User: An arginine at the very end of the target's chain sits beside the strand where my minibinder is modelled to dock. The target is a bacterial universal stress protein.

Target sequence: MFKHILLPTDGSPLSEAAVERGIDFAKSIHAKVTGLCVVPKDYPSYYDAEIPGGVKERAEAERKANAKVHLAALARVAQGAGVTCDVVMETSDQPYEAIVNVAEQKGCDLIMMASHGRRGVGALLLGSETQKVLTHSKIPVLVYR

Starting binder: DENDVKNLNLEIDILPEGKDEWIPFILSIPIDEDEDDEDAKKKIMKKYGKKKKGKKLTKPPIYIILR

The two are predicted to dock like this:
């Protein structure tokens, strides 16, 4: 059975639900988890071409602070369930690539993530990042619907 | 693309220990491009599905059912 599960989160309600399901699953099979939050490298906006000094640094710090909040929430859920957990923050403009690379670097044997894009009749079953993970992962991926 | 991985997508239901709700998932598993899908399924079920087969389980951690 799986021993080490990667749980990506972007702080959205769907990703938080997937994290909770993933921690429940890890508990049931006595697996450990790694939480991952991916932060964009660049935050350019041509609307902000004349940004005052320090604004980019503050925006970067805010994105990292938000990622820390999301990872801390994940760690609290794992702790409450008695599941061994560590957390990782990665800076990347391609979340699927960071997800696959961290899974390999941490020795994960499963990625568990939410699908997104479900919206009524005719909605996409899988979001674009989830689809990219499926086509690039060298390990199994469990998708929460 | 040479970085793309061929995968086999399986619809499964999982019953975690102590729960009474079957939760549907998609399990996507990488397979070799030349591998026959039915042979890959057999390997997957042998590796991950053993606990749903044939024996009385006194207290399994989870059940996995392939749809």

How do they fit together?

Reply: All structures and binding outcomes here are computed, reflecting a model's assessment of the interface rather than measurements. The binder's second strand pairs with the target's backbone at V141 and V143, while binder E11 forms a salt bridge with that arginine, R145. Each mutant is built on and compared with the incumbent, the best design so far.

User: What does I14→V/I26→M do?

Reply: Predicted binding is about the same, so the start remains the incumbent. Valine at binder position 14 still touches target F25 but no longer reaches L142. Methionine keeps position 26's backbone hydrogen bond to target V143, and its packing shifts from R145 to V143.

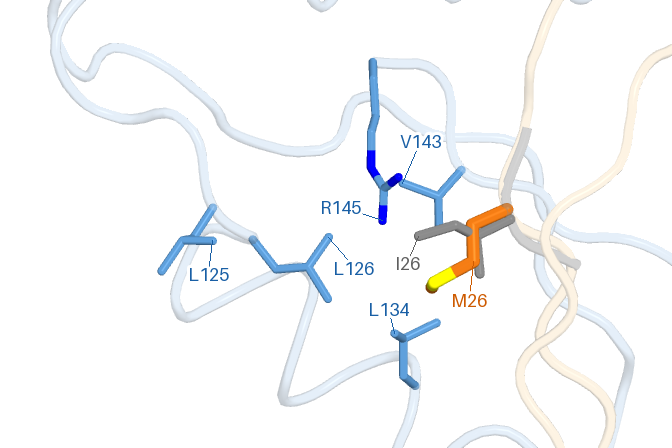
Binder I26→M near target V143 and R145, with the old side chain gray, the new one orange and target residues blue. Only one of the repeated predictions is pictured each time, with dashes for its possible hydrogen bonds; only those that persist from model to model count as bonds in the text.

User: And I12→F/E17→Q?

Reply: This mutant is a far poorer predicted binder. In the incumbent, I12 grazes target L142, and the backbone of loop residue E17 hydrogen-bonds to target S28. The mutant has no reliable docked structure, and neither mutation can be singled out.

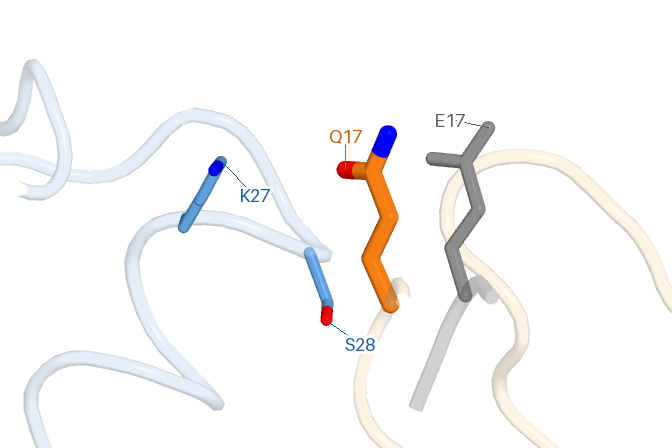
Binder E17→Q beside target K27 and S28.

User: What about F25→N/Y48→M?

Reply: The pair is expected to reduce affinity sharply. Binder F25, on the second strand, lies against target M112, L142 and Y144, while Y48, on the binder's helix, rests on target F2. Losing both rings plausibly removes hydrophobic packing, though the mutant's placement is too uncertain to show it.

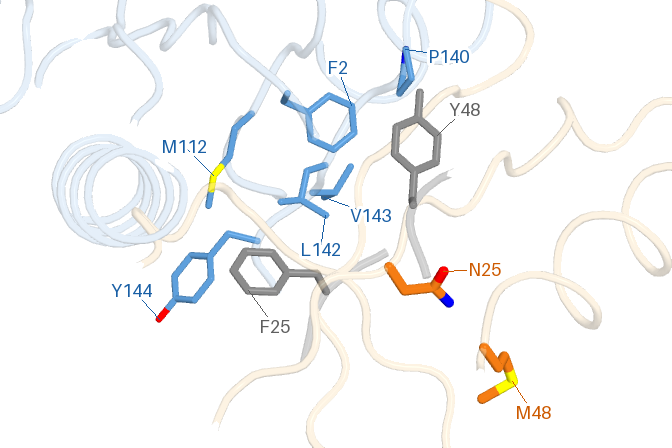
Binder F25→N/Y48→M laid onto the earlier design's pose, near target F2, M112, L142 and Y144.

User: And F25→I alone?

Reply: It too is expected to hurt badly, and no dependable binding arrangement emerges. Isoleucine is still hydrophobic, so the target's M112, L142 and Y144 patch probably needs the reach and broad face of an aromatic ring.

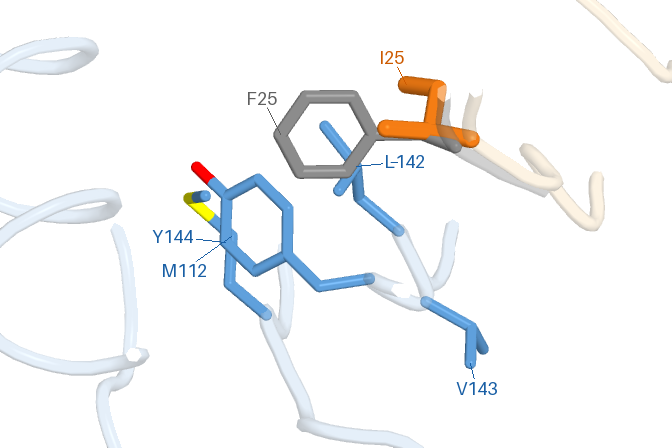
Binder F25→I beside target M112, L142 and Y144.

User: How does I14→F fare?

Reply: Predicted affinity hardly moves, and I14 stays. On the binder's first strand, the ring keeps contact with target F25 and trades L142 for the target's helical D24 and S28. Binder L27 also picks up target F2, with no net benefit.

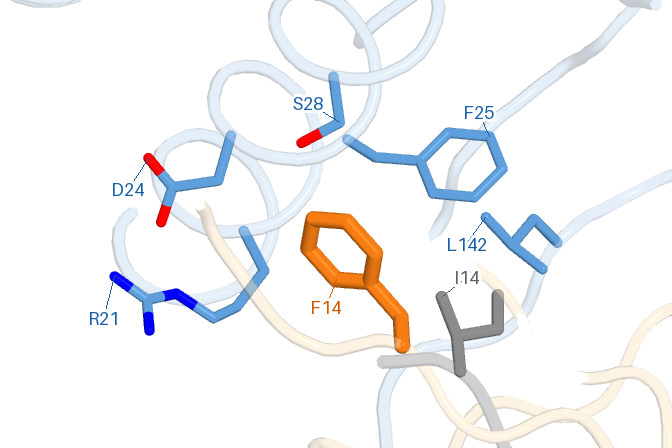
Binder I14→F among target D24, F25, S28 and L142.

User: What happens with I64→V?

Reply: It is an equally good predicted binder, near enough, and is not carried forward. Shortening this third-strand residue removes a glancing touch on target M1, and binder I29 loses contact with target P140, apparently at little cost.

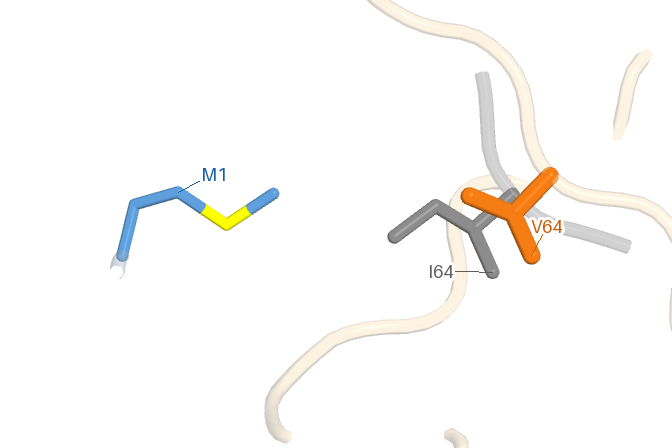
Binder I64→V near target M1.

User: And I26→K?

Reply: A large drop in affinity is predicted. Binder I26 lies against target R145, so lysine would bring one positive charge next to another. Repulsion may disrupt the strand pairing, but that is an inference, since the mutant cannot be placed with confidence.

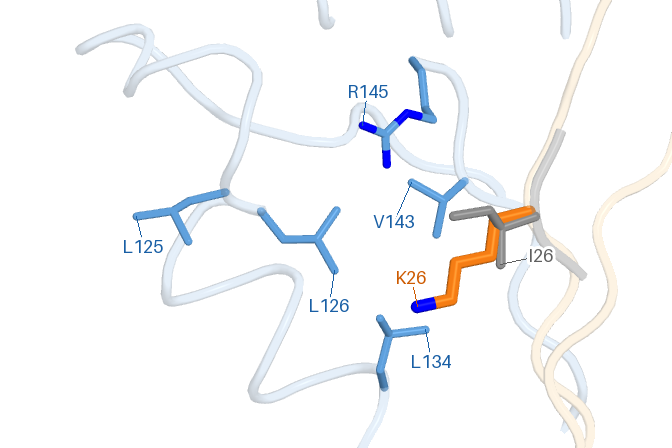
Binder I26→K near target V143 and R145.

User: What does T58→N change?

Reply: Essentially nothing in predicted binding, so T58 remains. Neither threonine nor asparagine in this binder loop makes lasting contact with the target.

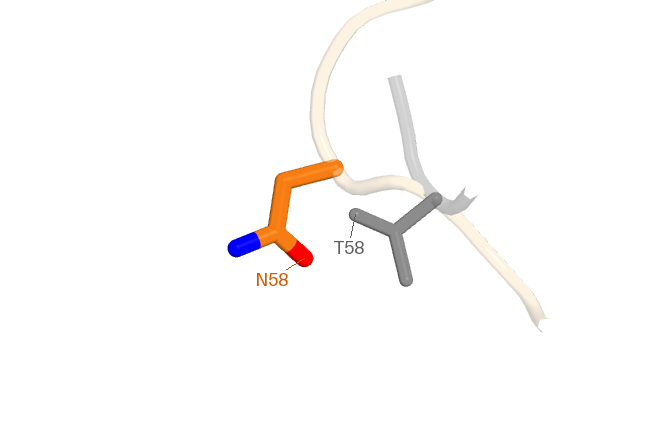
Binder T58→N, with the old binder laid onto the new pose and no target residue close enough to draw.

User: How about I29→V?

Reply: This is a better predicted binder and becomes the incumbent. Both side chains rest on target P140 from the binder's second strand. Valine is one carbon smaller, but the contacts do not explain the gain.

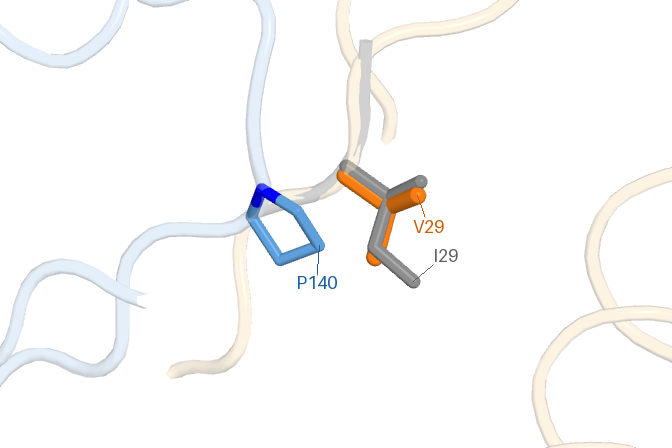
Binder I29→V beside target P140.

User: And I14→Y?

Reply: It is expected to reduce affinity. Tyrosine keeps target F25 and hydrogen-bonds to target D24, but gives up L142, while binder S28 loses target L134. Phenylalanine is tolerated here without L142, so the hydroxyl may be the liability, perhaps costing more to strip of water than its new bond repays.

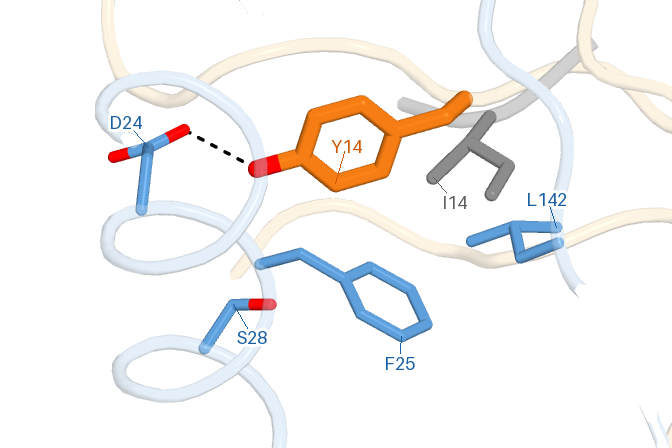
Binder I14→Y among target D24, F25 and L142.

User: What comes of V5→D/N7→R?

Reply: Predicted binding stays level, and the incumbent holds. Binder N7 hydrogen-bonds to the backbone of target L134; arginine keeps that bond, lies against L134 and reaches the backbones of S137 and I139. Aspartate, however, loses V5's backbone bond to target T135 and its packing on H136. Elsewhere, binder I62 and I64 gain contacts on the target helix, and binder S28 loses target L134. Gains and losses may cancel.

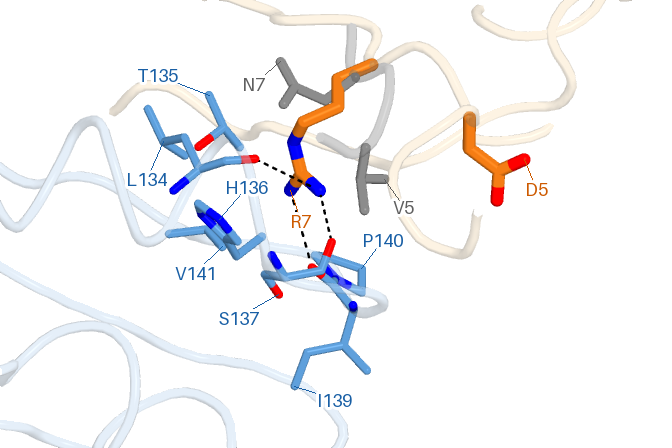
Binder V5→D/N7→R near target L134, T135, H136, S137 and I139.

User: And P61→A?

Reply: It is expected neither to help nor to hurt, so P61 stays. This binder loop proline only brushes target S28, and alanine lets that marginal contact go.

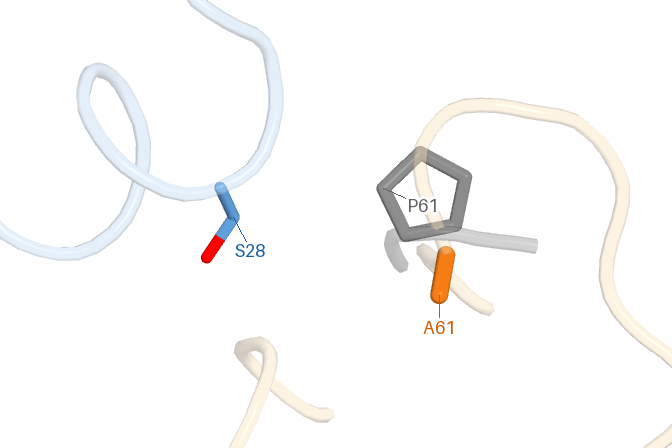
Binder P61→A near target S28.

User: What about E11→D?

Reply: Modelled affinity is much the same, and E11 is retained. The shorter acid still forms the salt bridge from the binder's first strand to target R145, suggesting that either length serves.

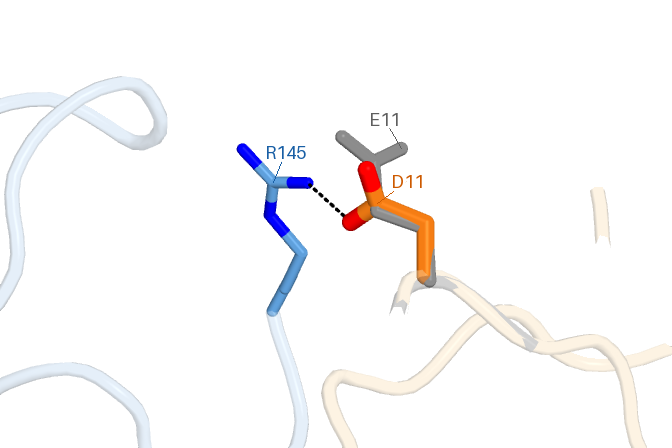
Binder E11→D beside target R145.

User: How does N9→H/L27→V do?

Reply: It is a much poorer predicted binder, with no trustworthy docking. In the incumbent, N9 skims target L134, and L27 sits against target L142 in the middle of the paired strand. Valine may be too short for that contact, but the histidine could also be responsible.

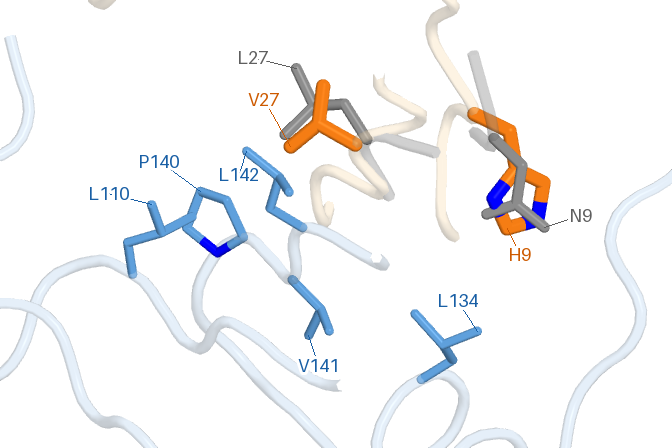
Binder N9→H/L27→V near target L110, L134 and L142.

User: And K50→I?

Reply: This mutation is expected to enhance affinity, and it joins V29 in the incumbent. Neither side chain at this loop position holds onto the target. Elsewhere, binder V5, P16 and F25 gain packing on target T135, D24 and R21 respectively, while binder I14 and S28 lose target L142 and L134. The effect seems indirect, perhaps through how the binder folds or sits.

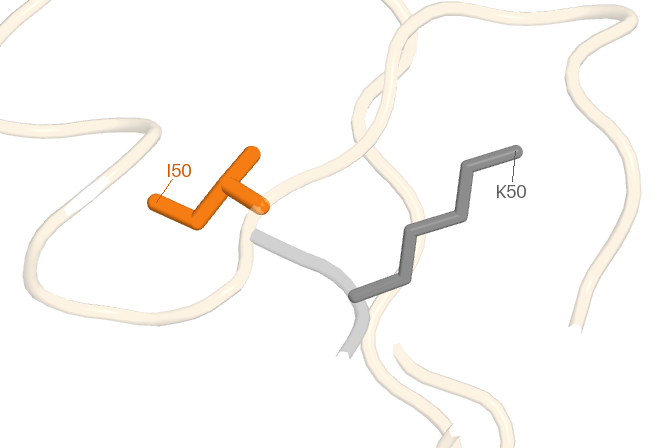
Binder K50→I, with the old binder laid onto the new pose and no target residue near enough to show.

User: What does V29→F do?

Reply: It leaves predicted affinity about where it is, so V29 stays. The ring keeps target P140 and adds target F2, and binder Y48 gains target M1. Since phenylalanine matches valine, small size alone is unlikely to explain valine's advantage over isoleucine.

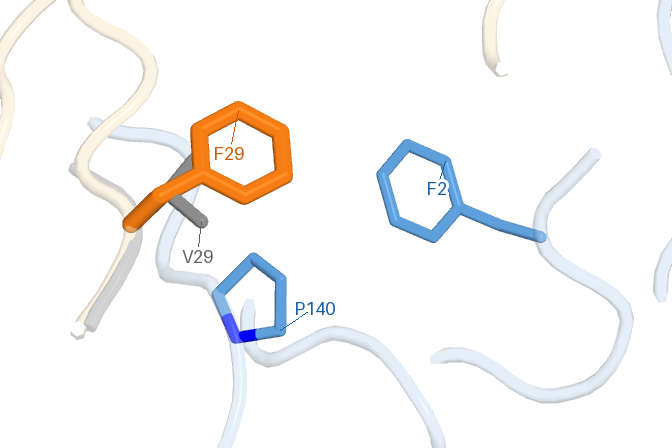
Binder V29→F beside target F2 and P140.

User: And E17→S?

Reply: No real change in binding is expected, and the incumbent stands. Both binder residues lean on target S28 and hydrogen-bond to it through their backbone, which probably makes the glutamate's charge dispensable.

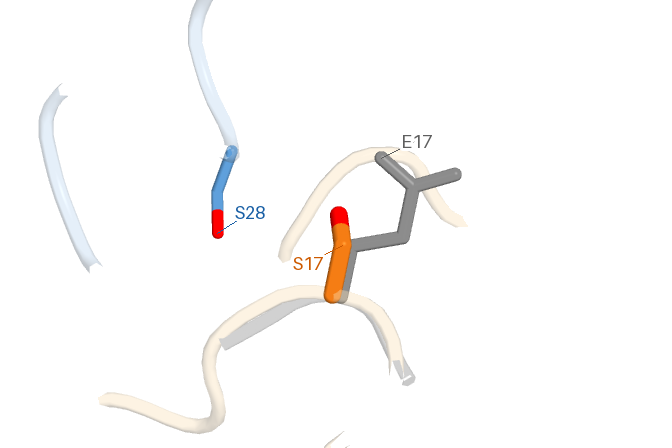
Binder E17→S next to target S28.

User: What about I26→Q/I62→P?

Reply: Together they are expected to help, and this mutant becomes the incumbent. Glutamine keeps the backbone bond to target V143 and replaces isoleucine's packing on target L124 and R145 with a hydrogen bond to R145. In the binder's loop, position 62 moves from target F25 to target S28. A neutral amide suits an arginine neighbour, and proline may stiffen the loop, but neither mutation can be credited alone.

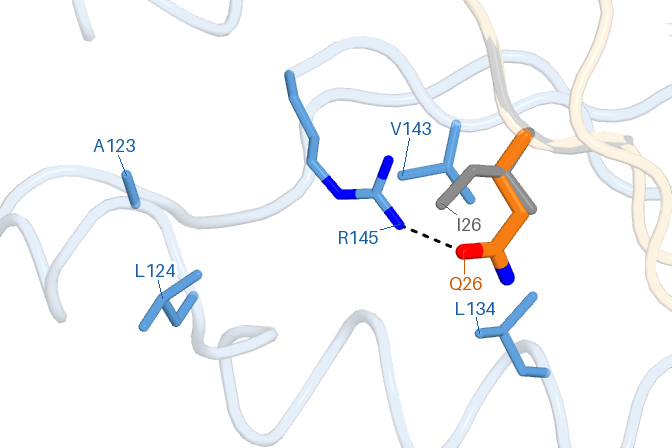
Binder I26→Q near target L124, V143 and R145.

User: Which design is best overall?

Reply: The one carrying I26→Q/I29→V/K50→I/I62→P. It is a far better predicted binder than the start, with a confidently modelled interface.

Final binder: DENDVKNLNLEIDILPEGKDEWIPFQLSVPIDEDEDDEDAKKKIMKKYGIKKKGKKLTKPPPYIILR

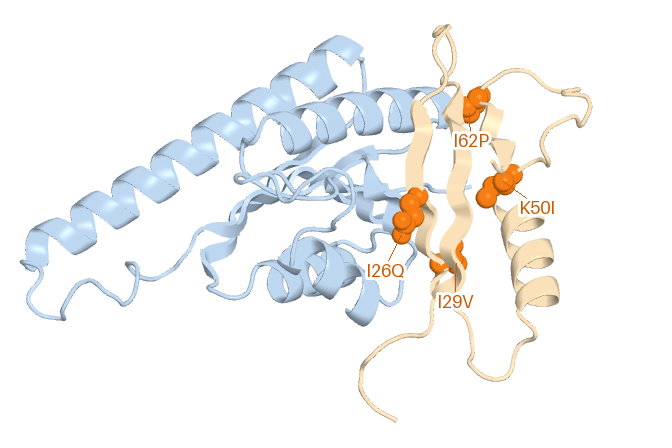
The whole final complex, with the target pale blue, the binder pale orange and side chains that differ from the start as orange spheres.

User: What does this target want from a binder?

Reply: The predictions favor a strand paired with target V141 and V143, carrying aromatic F25 against target R21, M112, L142 and Y144. Binder L27 covers target L142, and binder V29, P30 and Y48 gather around target P140. At binder position 29, valine is preferred to isoleucine, with phenylalanine comparable to valine.

Near target R145, they favor an acid of either length at binder position 11 and an uncharged residue at 26, with glutamine doing best when accompanied by P62. Binder position 14 accepts nonpolar side chains of several sizes against target F25, and isoleucine is preferred to lysine at binder position 50, away from the interface.

They argue against removing the binder's ring at 25, or placing lysine at 26 or tyrosine at 14. The pairs I12→F/E17→Q and N9→H/L27→V are also strongly disfavored, though the responsible mutation in each is unresolved.